Designing a nanobody against a Rhodospirillaceae GTP-binding protein

A binder for this site has to cover nonpolar side chains without stranding the charges beside them. The target, a GTP-binding protein from a Rhodospirillaceae bacterium (possibly one domain of it), presents a mostly helical surface where alanine, methionine and leucine lie among aspartates and arginines.

The target sequence is: MGTHHDLAQDFPELKDDIHAMKMADAHFRRLAEEYEAVCKELHRAQDGAGVMDDAHAEELKKQRVTLKDDLFAMLRLHQAAQQKAAV

The starting nanobody is: QVQLVESGGGLVQAGDSLRLSCAASGRTDSIRVMGWFRQAPGKERERVASIFVPGGRIDYADSVKGRFTISRDNAKRTLYLQMNTLKPEDTAVYYCAAYTFSGDVYWGQGTQVTVSS

All structures and binding effects here come from computing and assessing model complexes, not from measurement. Residues are numbered sequentially along each chain, not by an antibody scheme.

At the start, the nanobody's framework residues F37, R45 and W107 cover the target around A81. Its binding loops, CDR1 to CDR3, set V33, F52, Y99 and V105 against the same helix, while R32 and R57 form salt bridges with target D70. This design is the first running best.

1. F to Y at position 52, with Y to K at position 99, is strongly disfavored by the calculation. Beforehand, F52 in CDR2 rests on target D70 and M74, and Y99 in CDR3 covers target A73, R76 and L77. A lysine may be unwelcome beside that arginine, but the variant has no reliable pose, and neither mutation can be singled out.

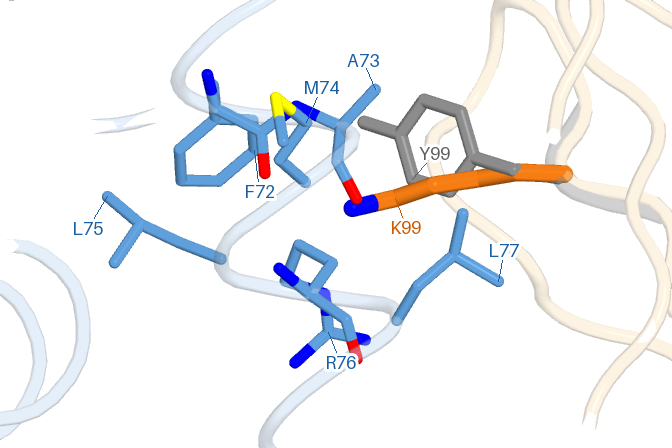
Y to K at position 99 is overlaid on the earlier pose, with the old side chain gray, the new one orange and target residues F72 to L77 blue. Here and below, any dashes link polar atoms that lie close in one sampled model; the description keeps to bonds found in a majority of the models.

2. With D to G at position 59, predicted binding is stronger. The CDR2 aspartate lay against target H27 and hydrogen-bonded to it, whereas glycine only grazes it. Binder R32 also loses its salt bridge to target D70 and pairs with D69. Lost contacts do not explain a gain, though shedding a partly buried charge might. This variant becomes the running best.

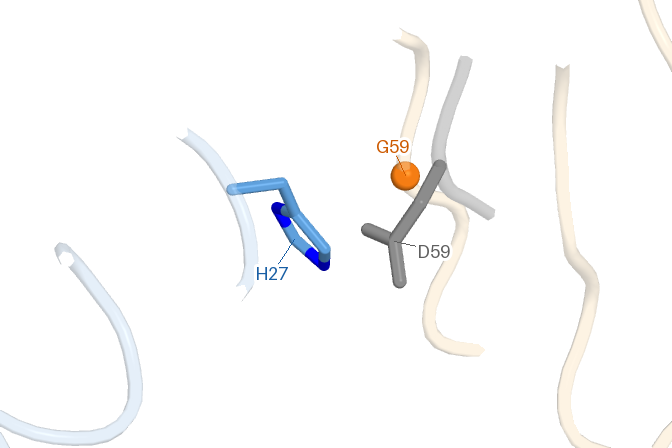
D to G at position 59 is shown beside target H27.

3. R to Y at position 32 and V to K at position 105 are together predicted to be very damaging. They remove the CDR1 charge that paired with target D69 and put a charge where valine met target L77 and A80. Either could be costly, and the model cannot place the variant with confidence.

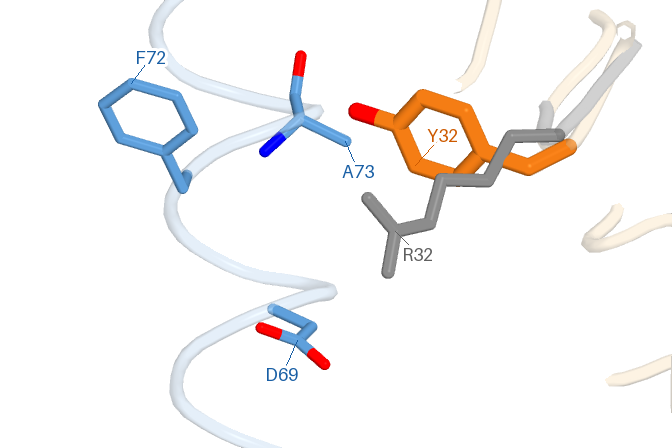
R to Y at position 32 is laid onto the earlier pose near target D69, F72 and A73.

4. Y to M at position 99 is predicted to be tolerated, with no clear gain. Methionine touches target A73, R76 and L77 just as tyrosine did, and binder R32 regains its bridge to target D70. A flexible nonpolar chain can apparently stand in for the ring. The running best keeps tyrosine.

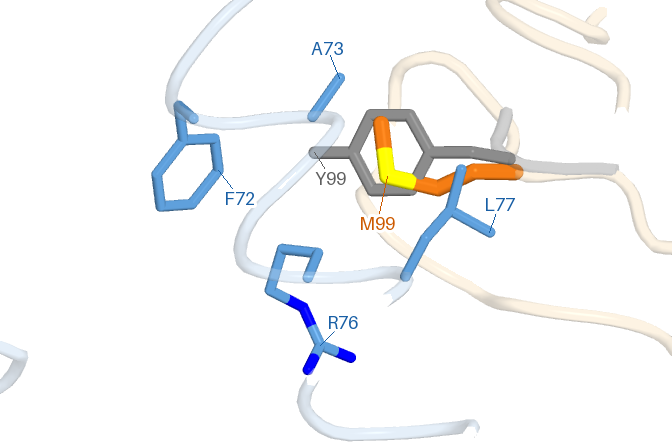
Y to M at position 99 appears with target F72, A73, R76 and L77.

5. For D to G at position 104, the predicted effect is neutral. Neither residue at this CDR3 position has a lasting contact with the target. Elsewhere, binder R32 pairs with target D70 while binder V105 slips off target L77. The mutation is not carried forward.

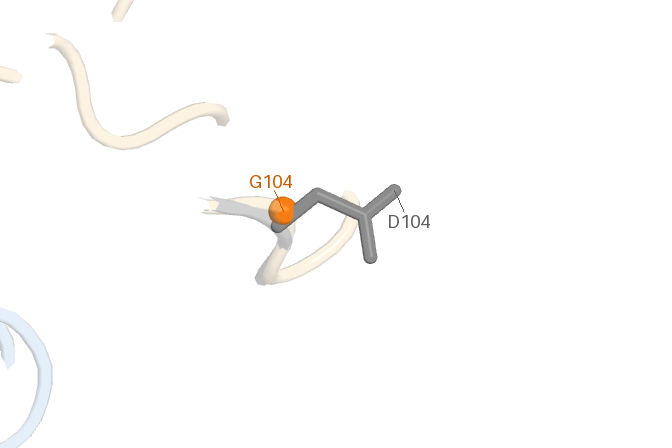
D to G at position 104 is shown with no target residue near enough to draw.

6. Combining G to Y at position 59 with Y to W at position 99 makes the nanobody far less likely to bind, by the model. Both add bulk, one beside target H27 and the other against target A73, R76 and L77. Crowding is plausible, but there is no dependable pose to confirm it.

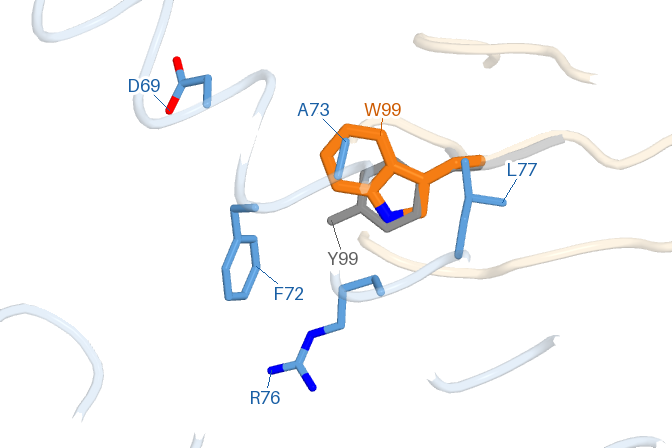
Y to W at position 99 is superimposed on the earlier pose, near target residues including A73, R76 and L77.

7. R to N at position 57 leaves predicted binding about the same. The CDR2 arginine lay on target L31 and formed a salt bridge with D70, which asparagine scarcely reaches. Binder R32 picks up a bridge to that aspartate, perhaps compensating. The running best retains R57.

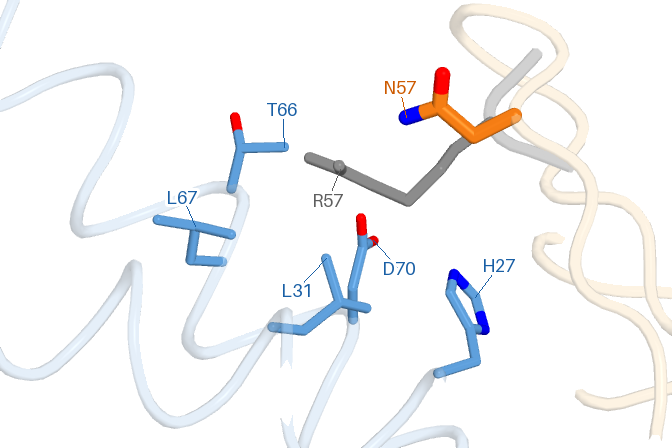
R to N at position 57 is shown among target H27, L31, T66, L67 and D70.

8. I to G at position 58 has a large negative predicted effect. This CDR2 isoleucine only brushes target H27, so direct contact does not explain why the variant lacks a credible pose. The side chain may support the loop, and a second glycine next to binder G59 could leave the backbone too loose.

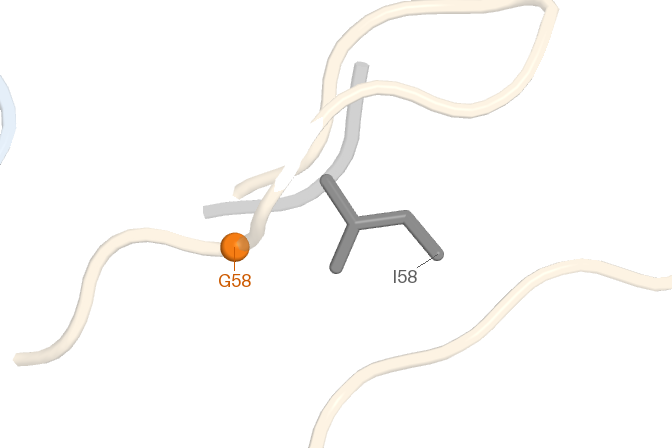
I to G at position 58 appears without any target residue in drawing range.

9. I to V at position 58, with Y to R at position 99, is heavily disfavored by the calculation. The first trims a residue that hardly meets target H27, while the second brings a positive charge toward target A73, R76 and L77. No trustworthy pose emerges. Repulsion would fit the lysine result in variant 1, although neither charge was tested alone.

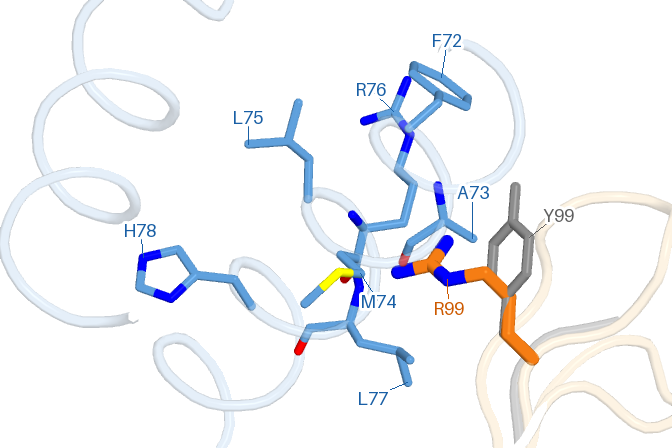
Y to R at position 99 is overlaid on the earlier pose alongside target F72 to H78.

10. Predicted binding is much weaker with F to Y at position 52 and G to P at position 59. Phenylalanine covered target D70, A73 and M74, but tyrosine keeps only D70. Proline settles against target H27, while binder V33 loses target L77 and binder R57 loses target L31. Thinner nonpolar packing may be the cost, whichever mutation causes it.

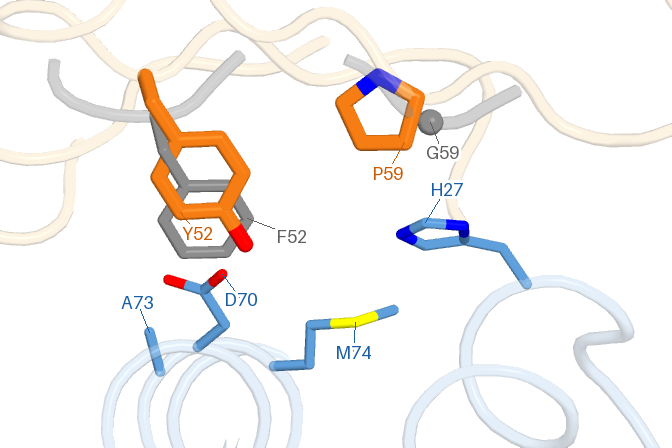
F to Y at position 52 and G to P at position 59 are shown with target H27, D70, A73 and M74.

11. Pairing F to Y at position 52 with V to R at position 105 is predicted to be severely damaging. The old residues covered target D70, A73 and M74, and target L77 and A80, respectively. The new ones cannot be reliably placed. As in variant 3, a charge at a nonpolar contact is a possible cause.

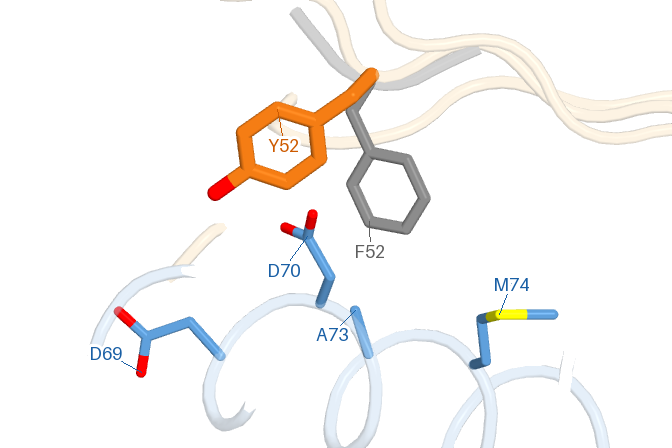
F to Y at position 52 is laid onto the earlier pose beside target D69, D70, A73 and M74.

12. Y to N at position 99 makes binding much less likely, by the model. Asparagine still touches target A73 and L77 and hydrogen-bonds to the A73 backbone, but no longer reaches R76. Binder R32 also gains a bridge to target D70. Since methionine was tolerated, this spot seems to value a long, largely nonpolar side chain over an extra hydrogen bond.

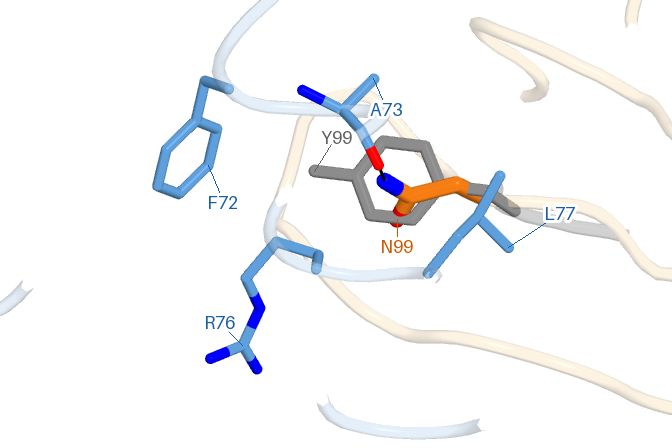
Y to N at position 99 is drawn with target F72, A73, R76 and L77.

13. R to K at position 32, with F to Y at position 52, is neither favored nor disfavored by the calculation. Lysine gives up the salt bridge to target D69 and barely reaches it. Tyrosine loses target A73 and M74 but stays on D70, hydrogen-bonding to its backbone. Tyrosine can therefore be accommodated in some settings, so it cannot simply be blamed for earlier losses. Neither mutation is kept.

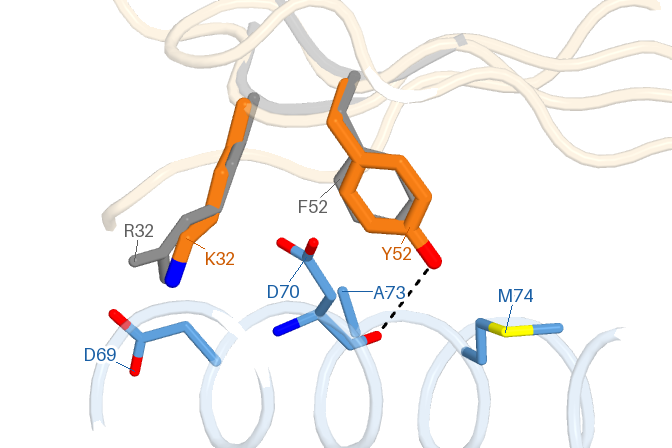
F to Y at position 52 and R to K at position 32 appear with target D69, D70, A73 and M74.

14. R to P at position 32 and G to S at position 55 are jointly predicted to be advantageous. Proline lets go of target D69. In CDR2, where glycine had no stable contact, serine meets target T66 and hydrogen-bonds to D70. Binder R57 adds a hydrogen bond to target T66 and contact with L67. This polar network may outweigh the lost salt bridge, though proline could also help by stiffening CDR1. Both mutations enter the running best.

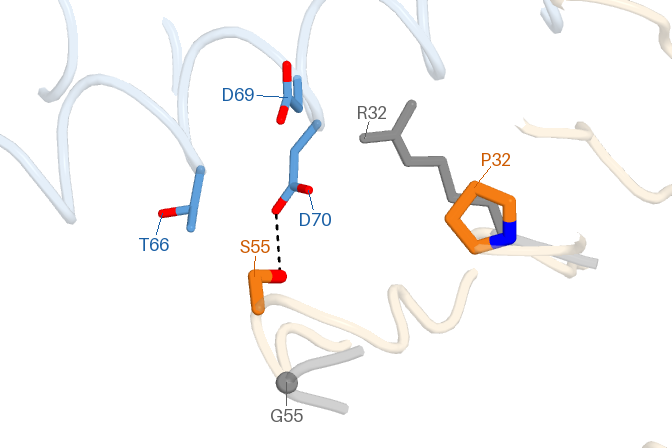
G to S at position 55 and R to P at position 32 are shown with target T66, D69 and D70.

15. The predicted effect of Y to M at position 99 plus G to A at position 103 is positive. Methionine holds target A73 and R76 but leaves L77. In place of a disengaged CDR3 glycine, alanine lies against target F72 and R76 and makes a backbone hydrogen bond to R76. Binder F52 also gains target A73, and binder V105 gains target R76. Methionine alone was neutral in an earlier background, which hints at a role for alanine without isolating it. Both are carried forward.

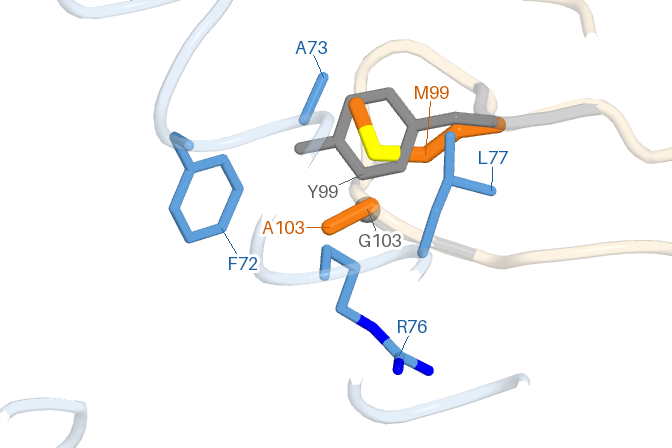
Y to M at position 99 and G to A at position 103 are drawn beside target F72, A73, R76 and L77.

16. V to A at position 33 brings little change in predicted binding. The CDR1 valine rested on target A73, while alanine only skims A73 and L77. Binder E44 gains contact with target A85. Valine's full bulk seems dispensable, but the running best stays as it is.

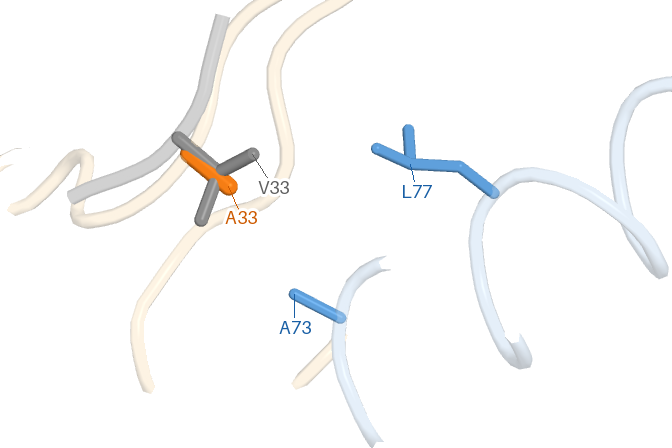
V to A at position 33 is shown near target A73 and L77.

17. F to H at position 52, with V to Y at position 105, is sharply disfavored by the calculation. Histidine leaves target A73 and M74, sitting instead on the polar T66, D69 and D70. Tyrosine keeps target R76 and A80 but loses L77, and binder A103 no longer packs against target R76. Both mutations give up nonpolar contacts, which probably contributes.

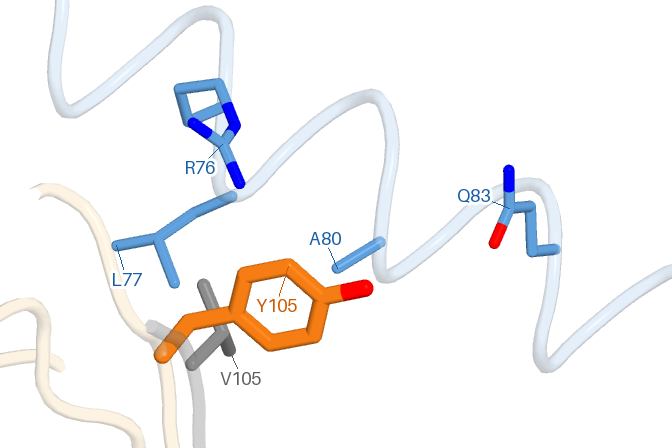
V to Y at position 105 appears with target R76, L77, A80 and Q83.

18. With F to I at position 52 and V to T at position 105, predicted binding is far weaker. The ring over target D70, A73 and M74 is gone, and a hydroxyl replaces a methyl in the residue facing target R76, L77 and A80. Shape or polarity could be responsible, but the pose is too uncertain to say.

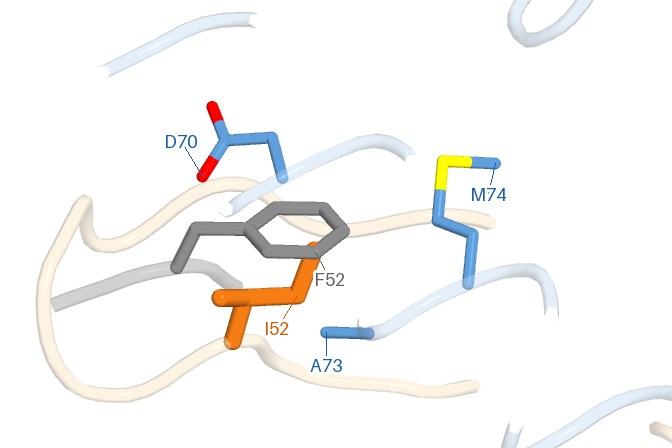
F to I at position 52 is shown with target D70, A73 and M74.

19. V to L at position 33 and M to V at position 99 together have a negative predicted effect. Leucine extends beyond target A73 to M74 and L77, while valine trades target R76 for L77. Binder F52 shifts from target A73 to T66, and binder S55 loses both its contact with T66 and its hydrogen bond to target D70. The new packing may displace CDR2, and the pair is not kept.

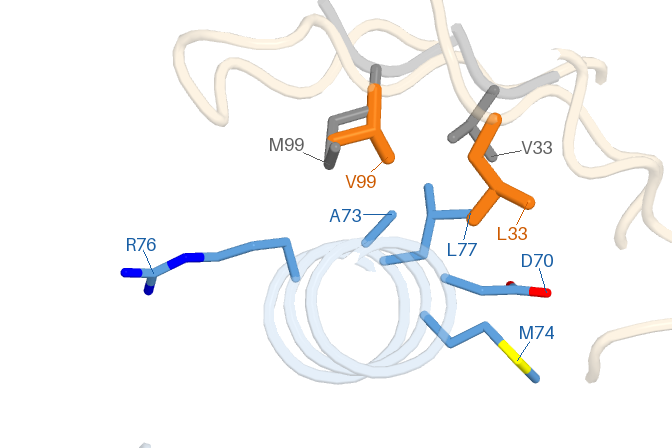
M to V at position 99 and V to L at position 33 are drawn with target D70, A73, M74, R76 and L77.

The overall best is variant 15, which differs from the start by P32, S55, G59, M99 and A103. Its interface is confidently modelled, and its predicted binding is far stronger than the starting nanobody's.

Its sequence is: QVQLVESGGGLVQAGDSLRLSCAASGRTDSIPVMGWFRQAPGKERERVASIFVPSGRIGYADSVKGRFTISRDNAKRTLYLQMNTLKPEDTAVYYCAAMTFSADVYWGQGTQVTVSS

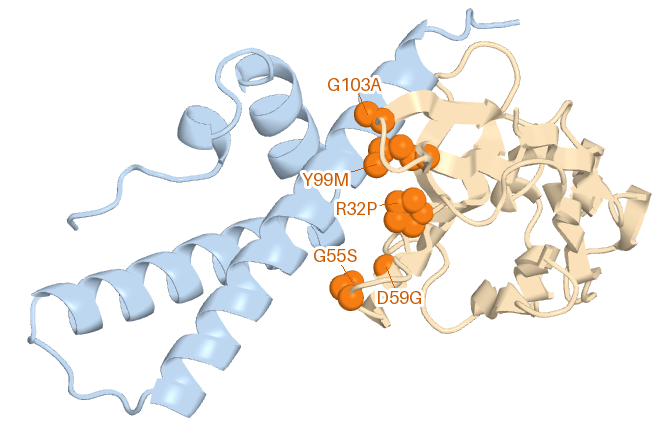
The final complex shows the target in pale blue and the binder in pale orange, with side chains that differ from the start as orange spheres.

The predictions favor a binder that covers the target helix from F72 to A81 with well-fitted nonpolar groups. That means phenylalanine at binder position 52 over target A73 and M74, methionine or tyrosine at 99 reaching target R76, alanine at 103 beside target F72, and valine at 105 over target L77 and A80. Framework F37 and W107 continue this cover to target A81.

Around that strip, the predictions favor polar partners. Binder S55 and R57 engage target T66 and D70, binder R47 pairs with target D25, and binder D62 pairs with target R30, although binder K65 leaves a like charge nearby. Glycine is preferred to aspartate at binder position 59, position 32 needs no salt bridge, and I58 is worth keeping despite its minimal contact.

The clearest things to avoid, by the model, are glycine at binder position 58 and a short polar residue at 99. Positive charge or extra bulk at 99 or 105, and replacing F52, also look risky, though that evidence comes only from paired mutations.